User: The target is a PLAT domain-containing protein from Orbiliaceae: MASAFSITITIKNDADFPLTFTGYGGQAGSDFETYPPQVISEHSSETFKETLEEIKNSTEGNASWNMLDQENFDFVDLKLVWLSGEQPLFKAEITGDENGKYELTSTVDGSTKVNVTVTLSKK

The starting antibody Fv, numbered sequentially along each chain (H: heavy, L: light, target residues unprefixed): VH: QVHLVQSGSELKKPGASVKVSCKASGYNIKNLIIKWVRQAPGQGLEWMGWINAMSGEPAYAQGFTGRFVFSLDTSVDTAFLEISSLKTEDTGIYYCATGDFSSFDDGGFTFLQLNVWGRGTLVTVSS VL: QSVLTQPPSASGTPGQSVNISCSGSSSDTRIPGVYWYQQLPGTAPKLLIYRSKKRPSGVPDRFSGSKSDTSASLAISGLRSEDEADYYCATTGLDQLTLLFGGGTKLTVL

Predicted structure:
Amino acid sequence: MASAFSITITIKNDADFPLTFTGYGGQAGSDFETYPPQVISEHSSETFKETLEEIKNSTEGNASWNMLDQENFDFVDLKLVWLSGEQPLFKAEITGDENGKYELTSTVDGSTKVNVTVTLSKK
Amino acid sequence: QVHLVQSGSELKKPGASVKVSCKASGYNIKNLIIKWVRQAPGQGLEWMGWINAMSGEPAYAQGFTGRFVFSLDTSVDTAFLEISSLKTEDTGIYYCATGDFSSFDDGGFTFLQLNVWGRGTLVTVSS
Amino acid sequence: QSVLTQPPSASGTPGQSVNISCSGSSSDTRIPGVYWYQQLPGTAPKLLIYRSKKRPSGVPDRFSGSKSDTSASLAISGLRSEDEADYYCATTGLDQLTLLFGGGTKLTVL
Repeated sequence: MASAFSITITIKNDADFPLTFTGYGGQAGSDFETYPPQVISEHSSETFKETLEEIKNSTEGNASWNMLDQENFDFVDLKLVWLSGEQPLFKAEITGDENGKYELTSTVDGSTKVNVTVTLSKK
Repeated sequence: QVHLVQSGSELKKPGASVKVSCKASGYNIKNLIIKWVRQAPGQGLEWMGWINAMSGEPAYAQGFTGRFVFSLDTSVDTAFLEISSLKTEDTGIYYCATGDFSSFDDGGFTFLQLNVWGRGTLVTVSS
Repeated sequence: QSVLTQPPSASGTPGQSVNISCSGSSSDTRIPGVYWYQQLPGTAPKLLIYRSKKRPSGVPDRFSGSKSDTSASLAISGLRSEDEADYYCATTGLDQLTLLFGGGTKLTVL
């Protein structure tokens, strides 16, 4: 039984320190085919995927990770928010980073089968 | 808002086993990471480890890798701590805790921001 | 042995300010972010301060935190009798998957 909608999110950690999963928020009826990663090692990528059956209009998901910049003892929070379904949306942001050392970029492809790549990098 | 409801006090003899429950309400437990913290009588707080309720995968702190087991029954939104071969030094209060990110204005919660705690389960091990 | 050191006790009178210290167990032990928990007698701990100086909603602003590379402090201004409790600082391991608690400070309000 194939799902009508999916969002596949790849997080590329191009920073020198690991990202540690801090939490997931989502609506009932969503299902992860691959779970959000607990840790994303420095200079590594991890991928997770959520699917949604067609009879549901949409569902909201969010997930977050935290990095301790051990050089500057500064926290960097990565937060992802998405809406799966017929009109998908995706947003990524960082907060913390009081020293302004990091930047975040993302690409979003697809409509019913959405592919997202988010890259955290040192400026 | 997440609430964690823990099972009642246990009185056990050395060598027995105990299973402490931690029921999540107001939230689907599968979206939580349940942390366990011990407090021996008159002592401080001690990190035991956690279980990711989404994947079912536990992680144990050093010193808790043998007789201590974290588990789940997600059909009733409940996490469990099981302690086998009880020793008198296992006497203490066992807390479950998690983060509730609705309580943070800037989204700055971390894995370690334990802002939701169960009331604790006293386990007394004596002969 | 504990990575963090706290004084075993502190005291003050109503209306005073009090500081509770938290330091690495050696002089060169750097401390990542610091968290403070209040434990009233017979109750579960309550998060007061996260990331060294931020307060969750519902925590009064008379509780404040500060941090240097190797130490941290919890300040309680306008001390009240209901502040009589045990106070724990905590820090993270470098992997951010372990919470390392201090030994706790018993605050008495005289």

Advisor: Every structure and outcome here is a computed prediction, with no binding measurements behind it.

User: H:Asn31 rests against Tyr24, H:Ala53 has no stable contact, and H:Thr110 grazes Thr22 and Asn66. Real talk, is H:Asn31Gln + H:Ala53Gly + H:Thr110Asp bad news for binding?

Advisor: Yes, predicted binding suffers. The antibody cannot be placed reliably, and no single mutation can be blamed.

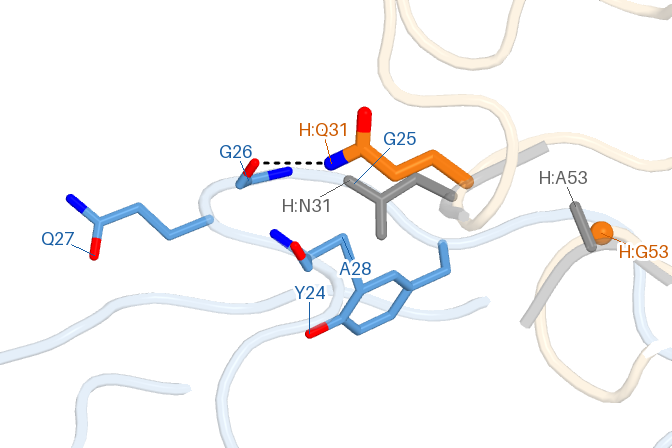
H:Asn31Gln and H:Ala53Gly near Tyr24 to Ala28, with old side chains gray, new ones orange and target residues blue. These views use one predicted model apiece and draw its polar contacts as dashes; only those that persist from model to model count as bonds in the text.

User: L:Gln96 lies against Thr20 and Leu68 and hydrogen-bonds to Asn66's side chain and backbone. Does L:Gln96Gly give better affinity than the running best?

Advisor: No, far poorer predicted affinity, with no dependable binding arrangement. Glycine offers neither the packing nor the amide, so this CDR-L3 glutamine is probably an anchor.

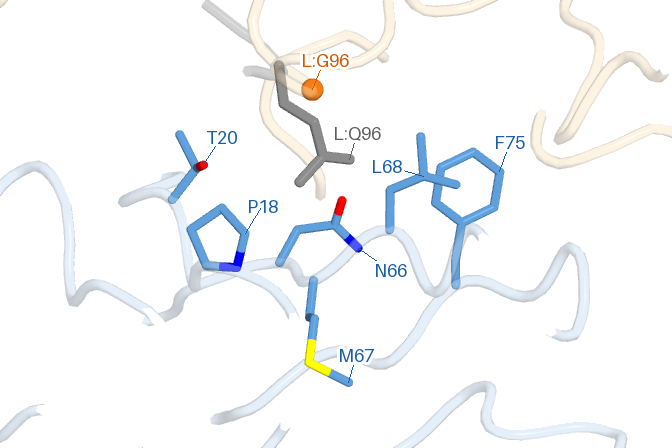
L:Gln96Gly near Thr20, Asn66 and Leu68.

User: In CDR-H3, H:Thr110 grazes Thr22 and Asn66, while H:Asn115 makes no lasting contact. Would you keep H:Thr110Asp + H:Asn115Asp or drop it?

Advisor: Keep it; predicted binding improves greatly, making this the running best. H:Asp110 settles against Asn66 and H:Phe104 against Asn62, while H:Asp115 stays clear. L:Gln96 trades a hydrogen bond to Asn66 for one to Leu68's backbone, and H:Met54 loses its hydrogen bond to Tyr35. The loop may sit better, though neither mutation is tested alone.

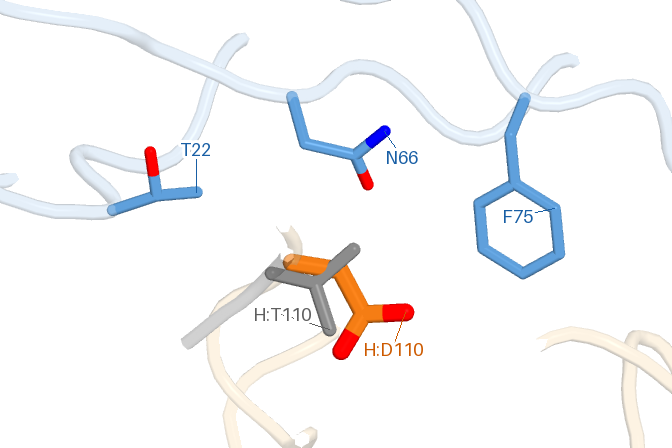
H:Thr110Asp near Thr22, Asn66 and Phe75.

User: H:Phe111 touches Thr20, L:Pro32 sits on Leu68 and Phe73, and L:Arg51 meets Phe75 and salt-bridges Asp77. True or false: H:Phe111Leu + L:Pro32Val + L:Arg51Gln changes binding very little.

Advisor: False; modelled binding deteriorates sharply, and placement becomes uncertain. Neutral glutamine cannot form the salt bridge, one plausible cause among three changes.

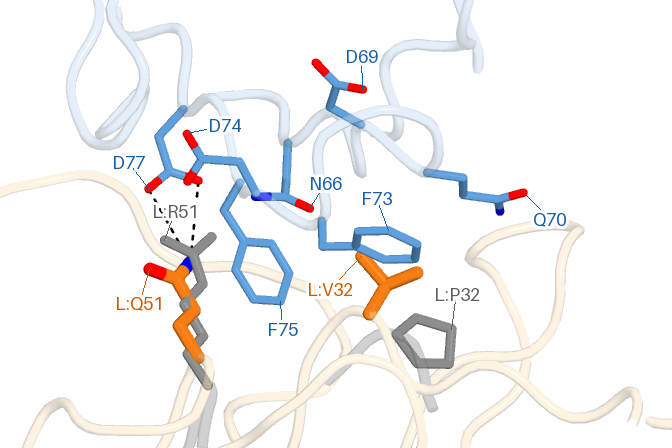
L:Pro32Val and L:Arg51Gln near Phe73, Phe75 and Asp77.

User: H:Asn28 in CDR-H1 only brushes Ala28. Would H:Asn28Trp tighten or loosen the grip?

Advisor: Tighten it, by prediction, so it joins the running best. Tryptophan covers Gln27 and Ala28, and H:Tyr27 gains a hydrogen bond to Gly26's backbone. The broad ring probably buries loop surface that asparagine leaves exposed.

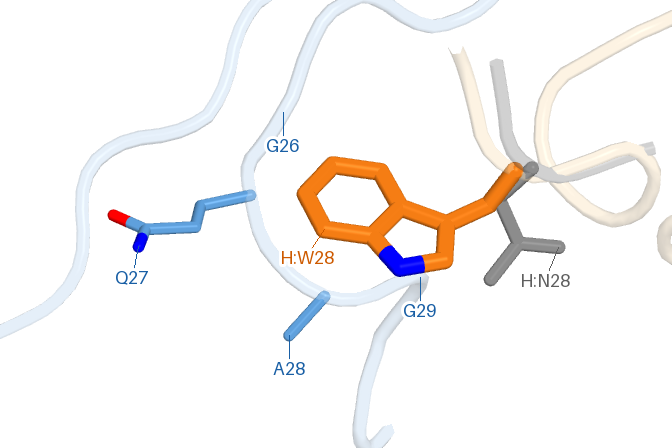
H:Asn28Trp beside Gly26, Gln27 and Ala28.

User: L:Pro32 contacts Leu68 and Phe73, L:Arg51 holds Phe75 and Asp77, and L:Lys54 has no regular partner. True or false: L:Pro32Asp + L:Arg51Lys + L:Lys54Arg strengthens binding.

Advisor: False; predicted binding gets much weaker, with no trustworthy fit. Aspartate may suit the hydrophobic patch poorly, and lysine keeps arginine's charge without its shape, but these effects cannot be separated.

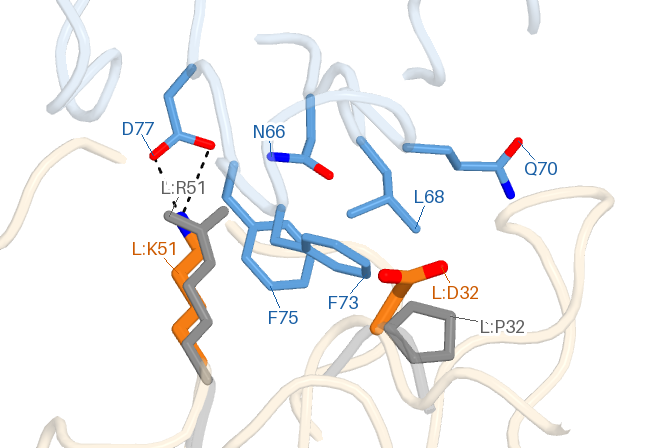
L:Pro32Asp and L:Arg51Lys near Leu68, Phe73, Phe75 and Asp77.

User: H:Ser55 in CDR-H2 skims Tyr35. Is H:Ser55Thr bad news?

Advisor: Yes, computed binding suffers badly. Threonine actually packs against Tyr35, so the contacts don't explain the loss. Its branching might strain the loop.

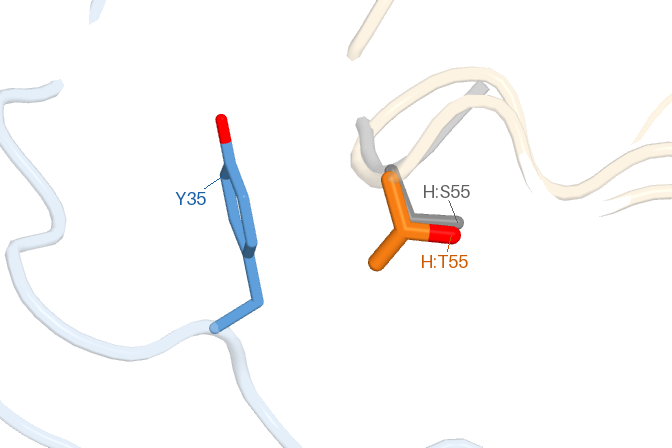
H:Ser55Thr beside Tyr35.

User: L:Ile31 lightly touches Phe73. Does L:Ile31Gln beat the running best on affinity?

Advisor: No, predicted affinity is much poorer. Glutamine still brushes Phe73, but H:Phe111 loses Thr20. Isoleucine's hydrophobic bulk may support the surrounding loops.

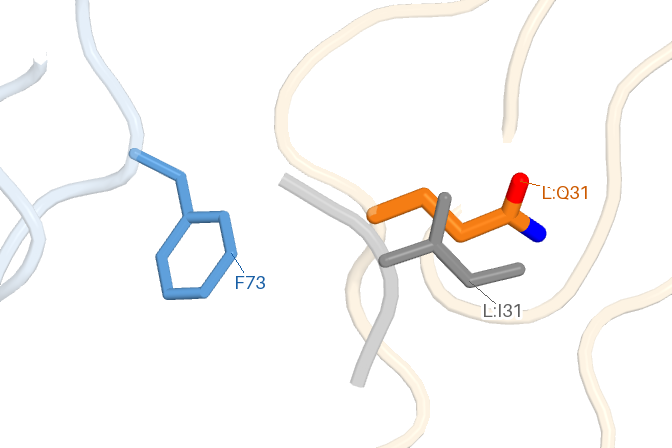
L:Ile31Gln beside Phe73.

User: H:Gln113 has no consistent target contact. Keep H:Gln113Leu or drop it?

Advisor: Drop it; expected binding falls steeply, and the complex becomes uncertain. Target contacts offer no explanation; perhaps the polar side chain helps shape CDR-H3.

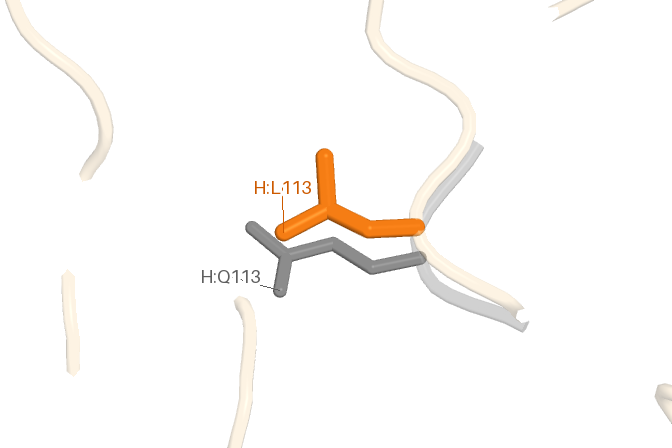
H:Gln113Leu, with no target residue close enough to draw.

User: L:Ile31 brushes Phe73, and L:Leu94 leans on Gln70. True or false: L:Ile31Leu + L:Leu94Ala makes little difference.

Advisor: False; predicted binding deteriorates severely, without a credible placement. Alanine may not reach Gln70, or leucine may fit CDR-L1 poorly.

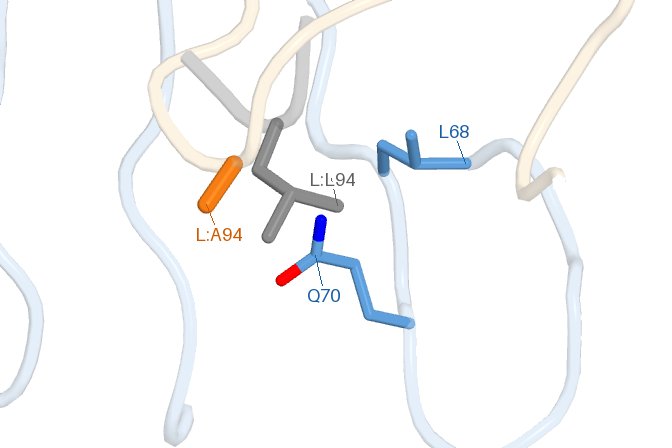
L:Leu94Ala near Leu68 and Gln70.

User: H:Tyr27 hydrogen-bonds to the backbone of Tyr24 and Gly26, L:Gly33 grazes Phe75, and L:Leu94 contacts Gln70. Would H:Tyr27Trp + L:Gly33Tyr + L:Leu94Pro tighten or loosen the grip?

Advisor: Loosen it greatly in the prediction, which finds no convincing fit. Losing the hydroxyl, crowding the glycine site or constraining CDR-L3 with proline could each contribute.

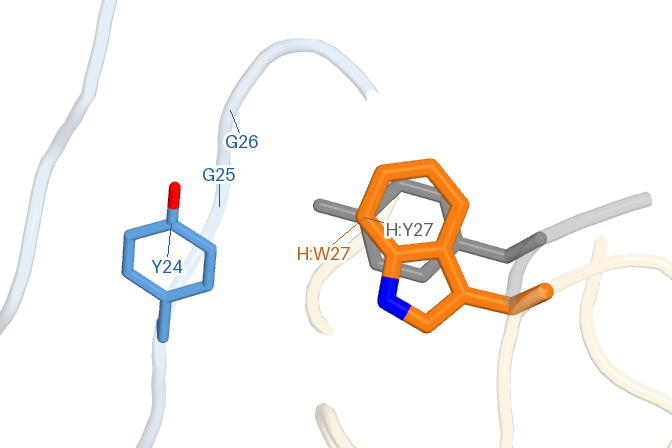
H:Tyr27Trp near Tyr24, Gly25 and Gly26.

User: H:Leu112 doesn't reliably touch the target. True or false: H:Leu112Ala strengthens binding.

Advisor: False; modelled binding gets weaker. Alanine makes no contact either, so the effect is presumably indirect, through CDR-H3's own packing.

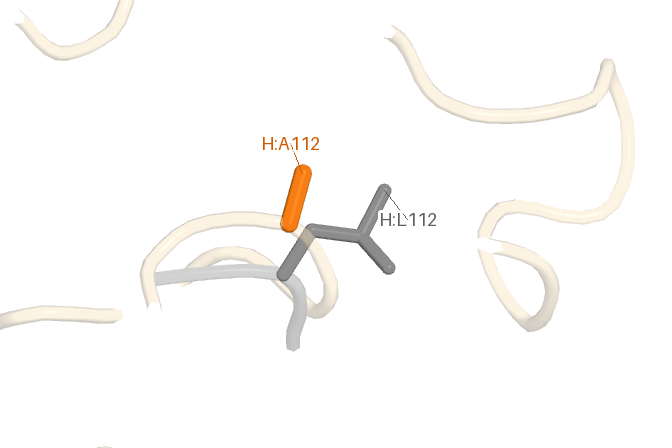
H:Leu112Ala, with no target residue in range.

User: H:Gly99, H:Asp106 and H:Leu112 all lack stable target contacts. Is H:Gly99His + H:Asp106Gly + H:Leu112Ala bad news?

Advisor: No, good news: predicted binding rises, and this becomes the running best. Of the three, only H:Gly106 grazes the target, at Lys79. H:Met54 gains Phe21 and L:Gln96 packs against Thr20, though H:Phe104 leaves Asn62 and H:Asp110 nears the like-charged Asp77. Since H:Leu112Ala alone hurts, the gain likely needs at least one of the others, perhaps to reshape the loop.

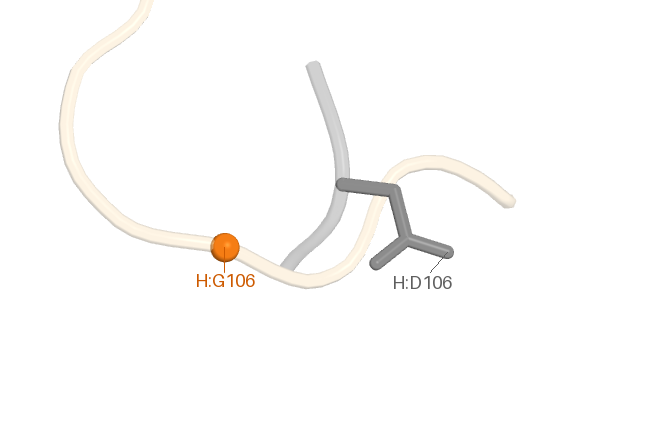
H:Asp106Gly, with no target residue near enough to show.

User: H:Gly107 has no firm contact. Does H:Gly107Arg improve affinity over the running best?

Advisor: No, poorer computed affinity. Arginine brushes Lys79, H:Phe104 meets Asn62 and Val81, and H:Asp110 moves off Asp77, but H:Met54 loses Phe21. A positive charge near Lys79, or reduced flexibility, may be the cost.

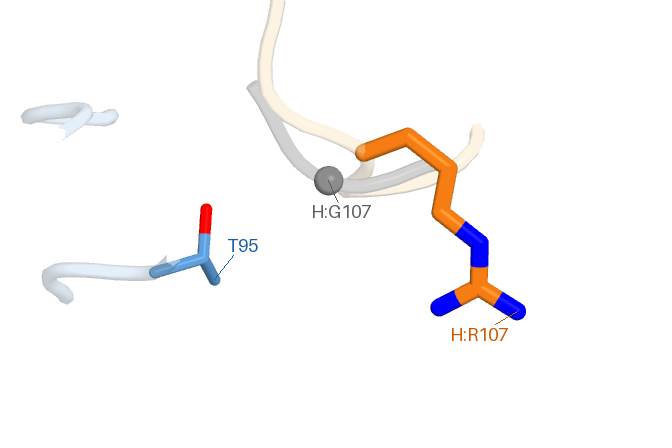
H:Gly107Arg near Thr95.

User: H:Trp28 covers Gln27 and Ala28, H:Phe109 skims Thr22, Asn66 and Asp77, and L:Pro32 meets Leu68 and Phe73. Keep or drop H:Trp28Phe + H:Phe109Tyr + L:Pro32Tyr?

Advisor: Drop it; predicted binding suffers. H:Tyr109 packs against Thr22, L:Tyr32 adds Gln70, L:Asp69 gains Phe73 and L:Leu97 gains Val39. However, the smaller H:Phe28 misses Gln27 and H:Met54 loses Phe21, which may outweigh those additions.

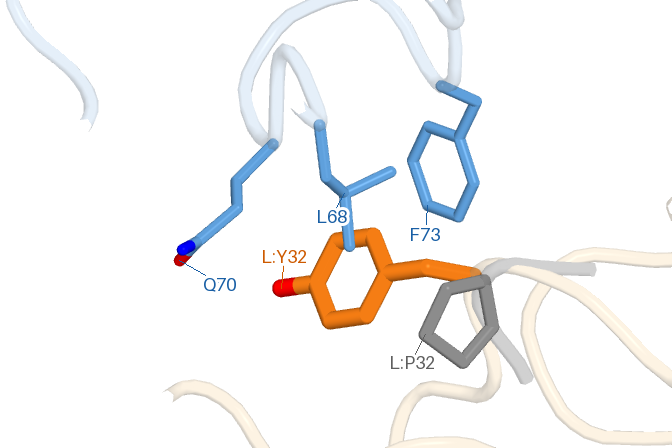
L:Pro32Tyr near Leu68, Gln70 and Phe73.

User: L:Arg30 lies on Phe73, L:Lys54 grazes Glu98, and L:Asp95 forms a backbone hydrogen bond with Thr20. True or false: L:Arg30Ile + L:Lys54Ala + L:Asp95Glu hardly changes binding.

Advisor: False; predicted binding deteriorates heavily, leaving no reliable arrangement. Removing two positive charges near an acidic surface could matter, as could the longer side chain at L:95.

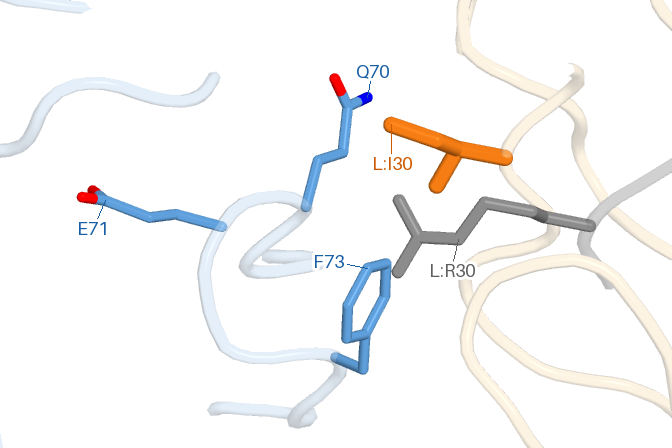
L:Arg30Ile near Gln70, Glu71 and Phe73.

User: Which design is best overall?

Advisor: The one from round 13, carrying H:Asn28Trp + H:Gly99His + H:Asp106Gly + H:Thr110Asp + H:Leu112Ala + H:Asn115Asp. It has a confidently modelled interface and far better predicted binding than the start.

Its sequence: VH: QVHLVQSGSELKKPGASVKVSCKASGYWIKNLIIKWVRQAPGQGLEWMGWINAMSGEPAYAQGFTGRFVFSLDTSVDTAFLEISSLKTEDTGIYYCATHDFSSFDGGGFDFAQLDVWGRGTLVTVSS VL: QSVLTQPPSASGTPGQSVNISCSGSSSDTRIPGVYWYQQLPGTAPKLLIYRSKKRPSGVPDRFSGSKSDTSASLAISGLRSEDEADYYCATTGLDQLTLLFGGGTKLTVL

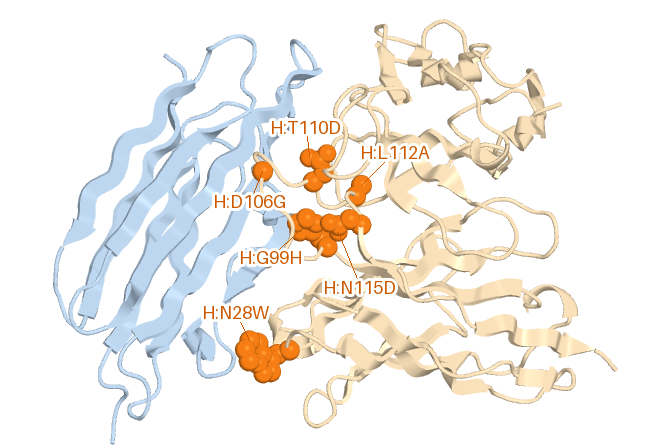
The whole final complex, target pale blue and binder pale orange, with side chains that differ from the start as orange spheres.

User: What does this target want from a binder?

Advisor: The predictions favor a large aromatic at H:28 over Gln27 and Ala28, and glutamine at L:96 bonding to Asn66 between Thr20 and Leu68. Single mutations also support keeping serine at H:55, glycine at H:107, glutamine at H:113 and isoleucine at L:31.

Other positions carry the modelled interface without being tested individually. Hydrophobic H:Met54 lies against Phe21, Tyr24, Phe32 and Tyr35, and H:Phe101 covers Gly23 to Gly25 and Asn62. H:Tyr27 and H:Asn31 hydrogen-bond to Gly26's backbone, while H:Trp50 and H:Asn52 hold Gln38. L:Arg30 and L:Pro32 cover Phe73, L:Leu94 meets Gln70, and positive L:Arg51 pairs with Asp77.

The predictions argue against stripping L:96 of its side chain, branching at H:55, glutamine at L:31 and arginine near Lys79. They also caution against treating CDR-H3 positions as free to change just because they miss the target.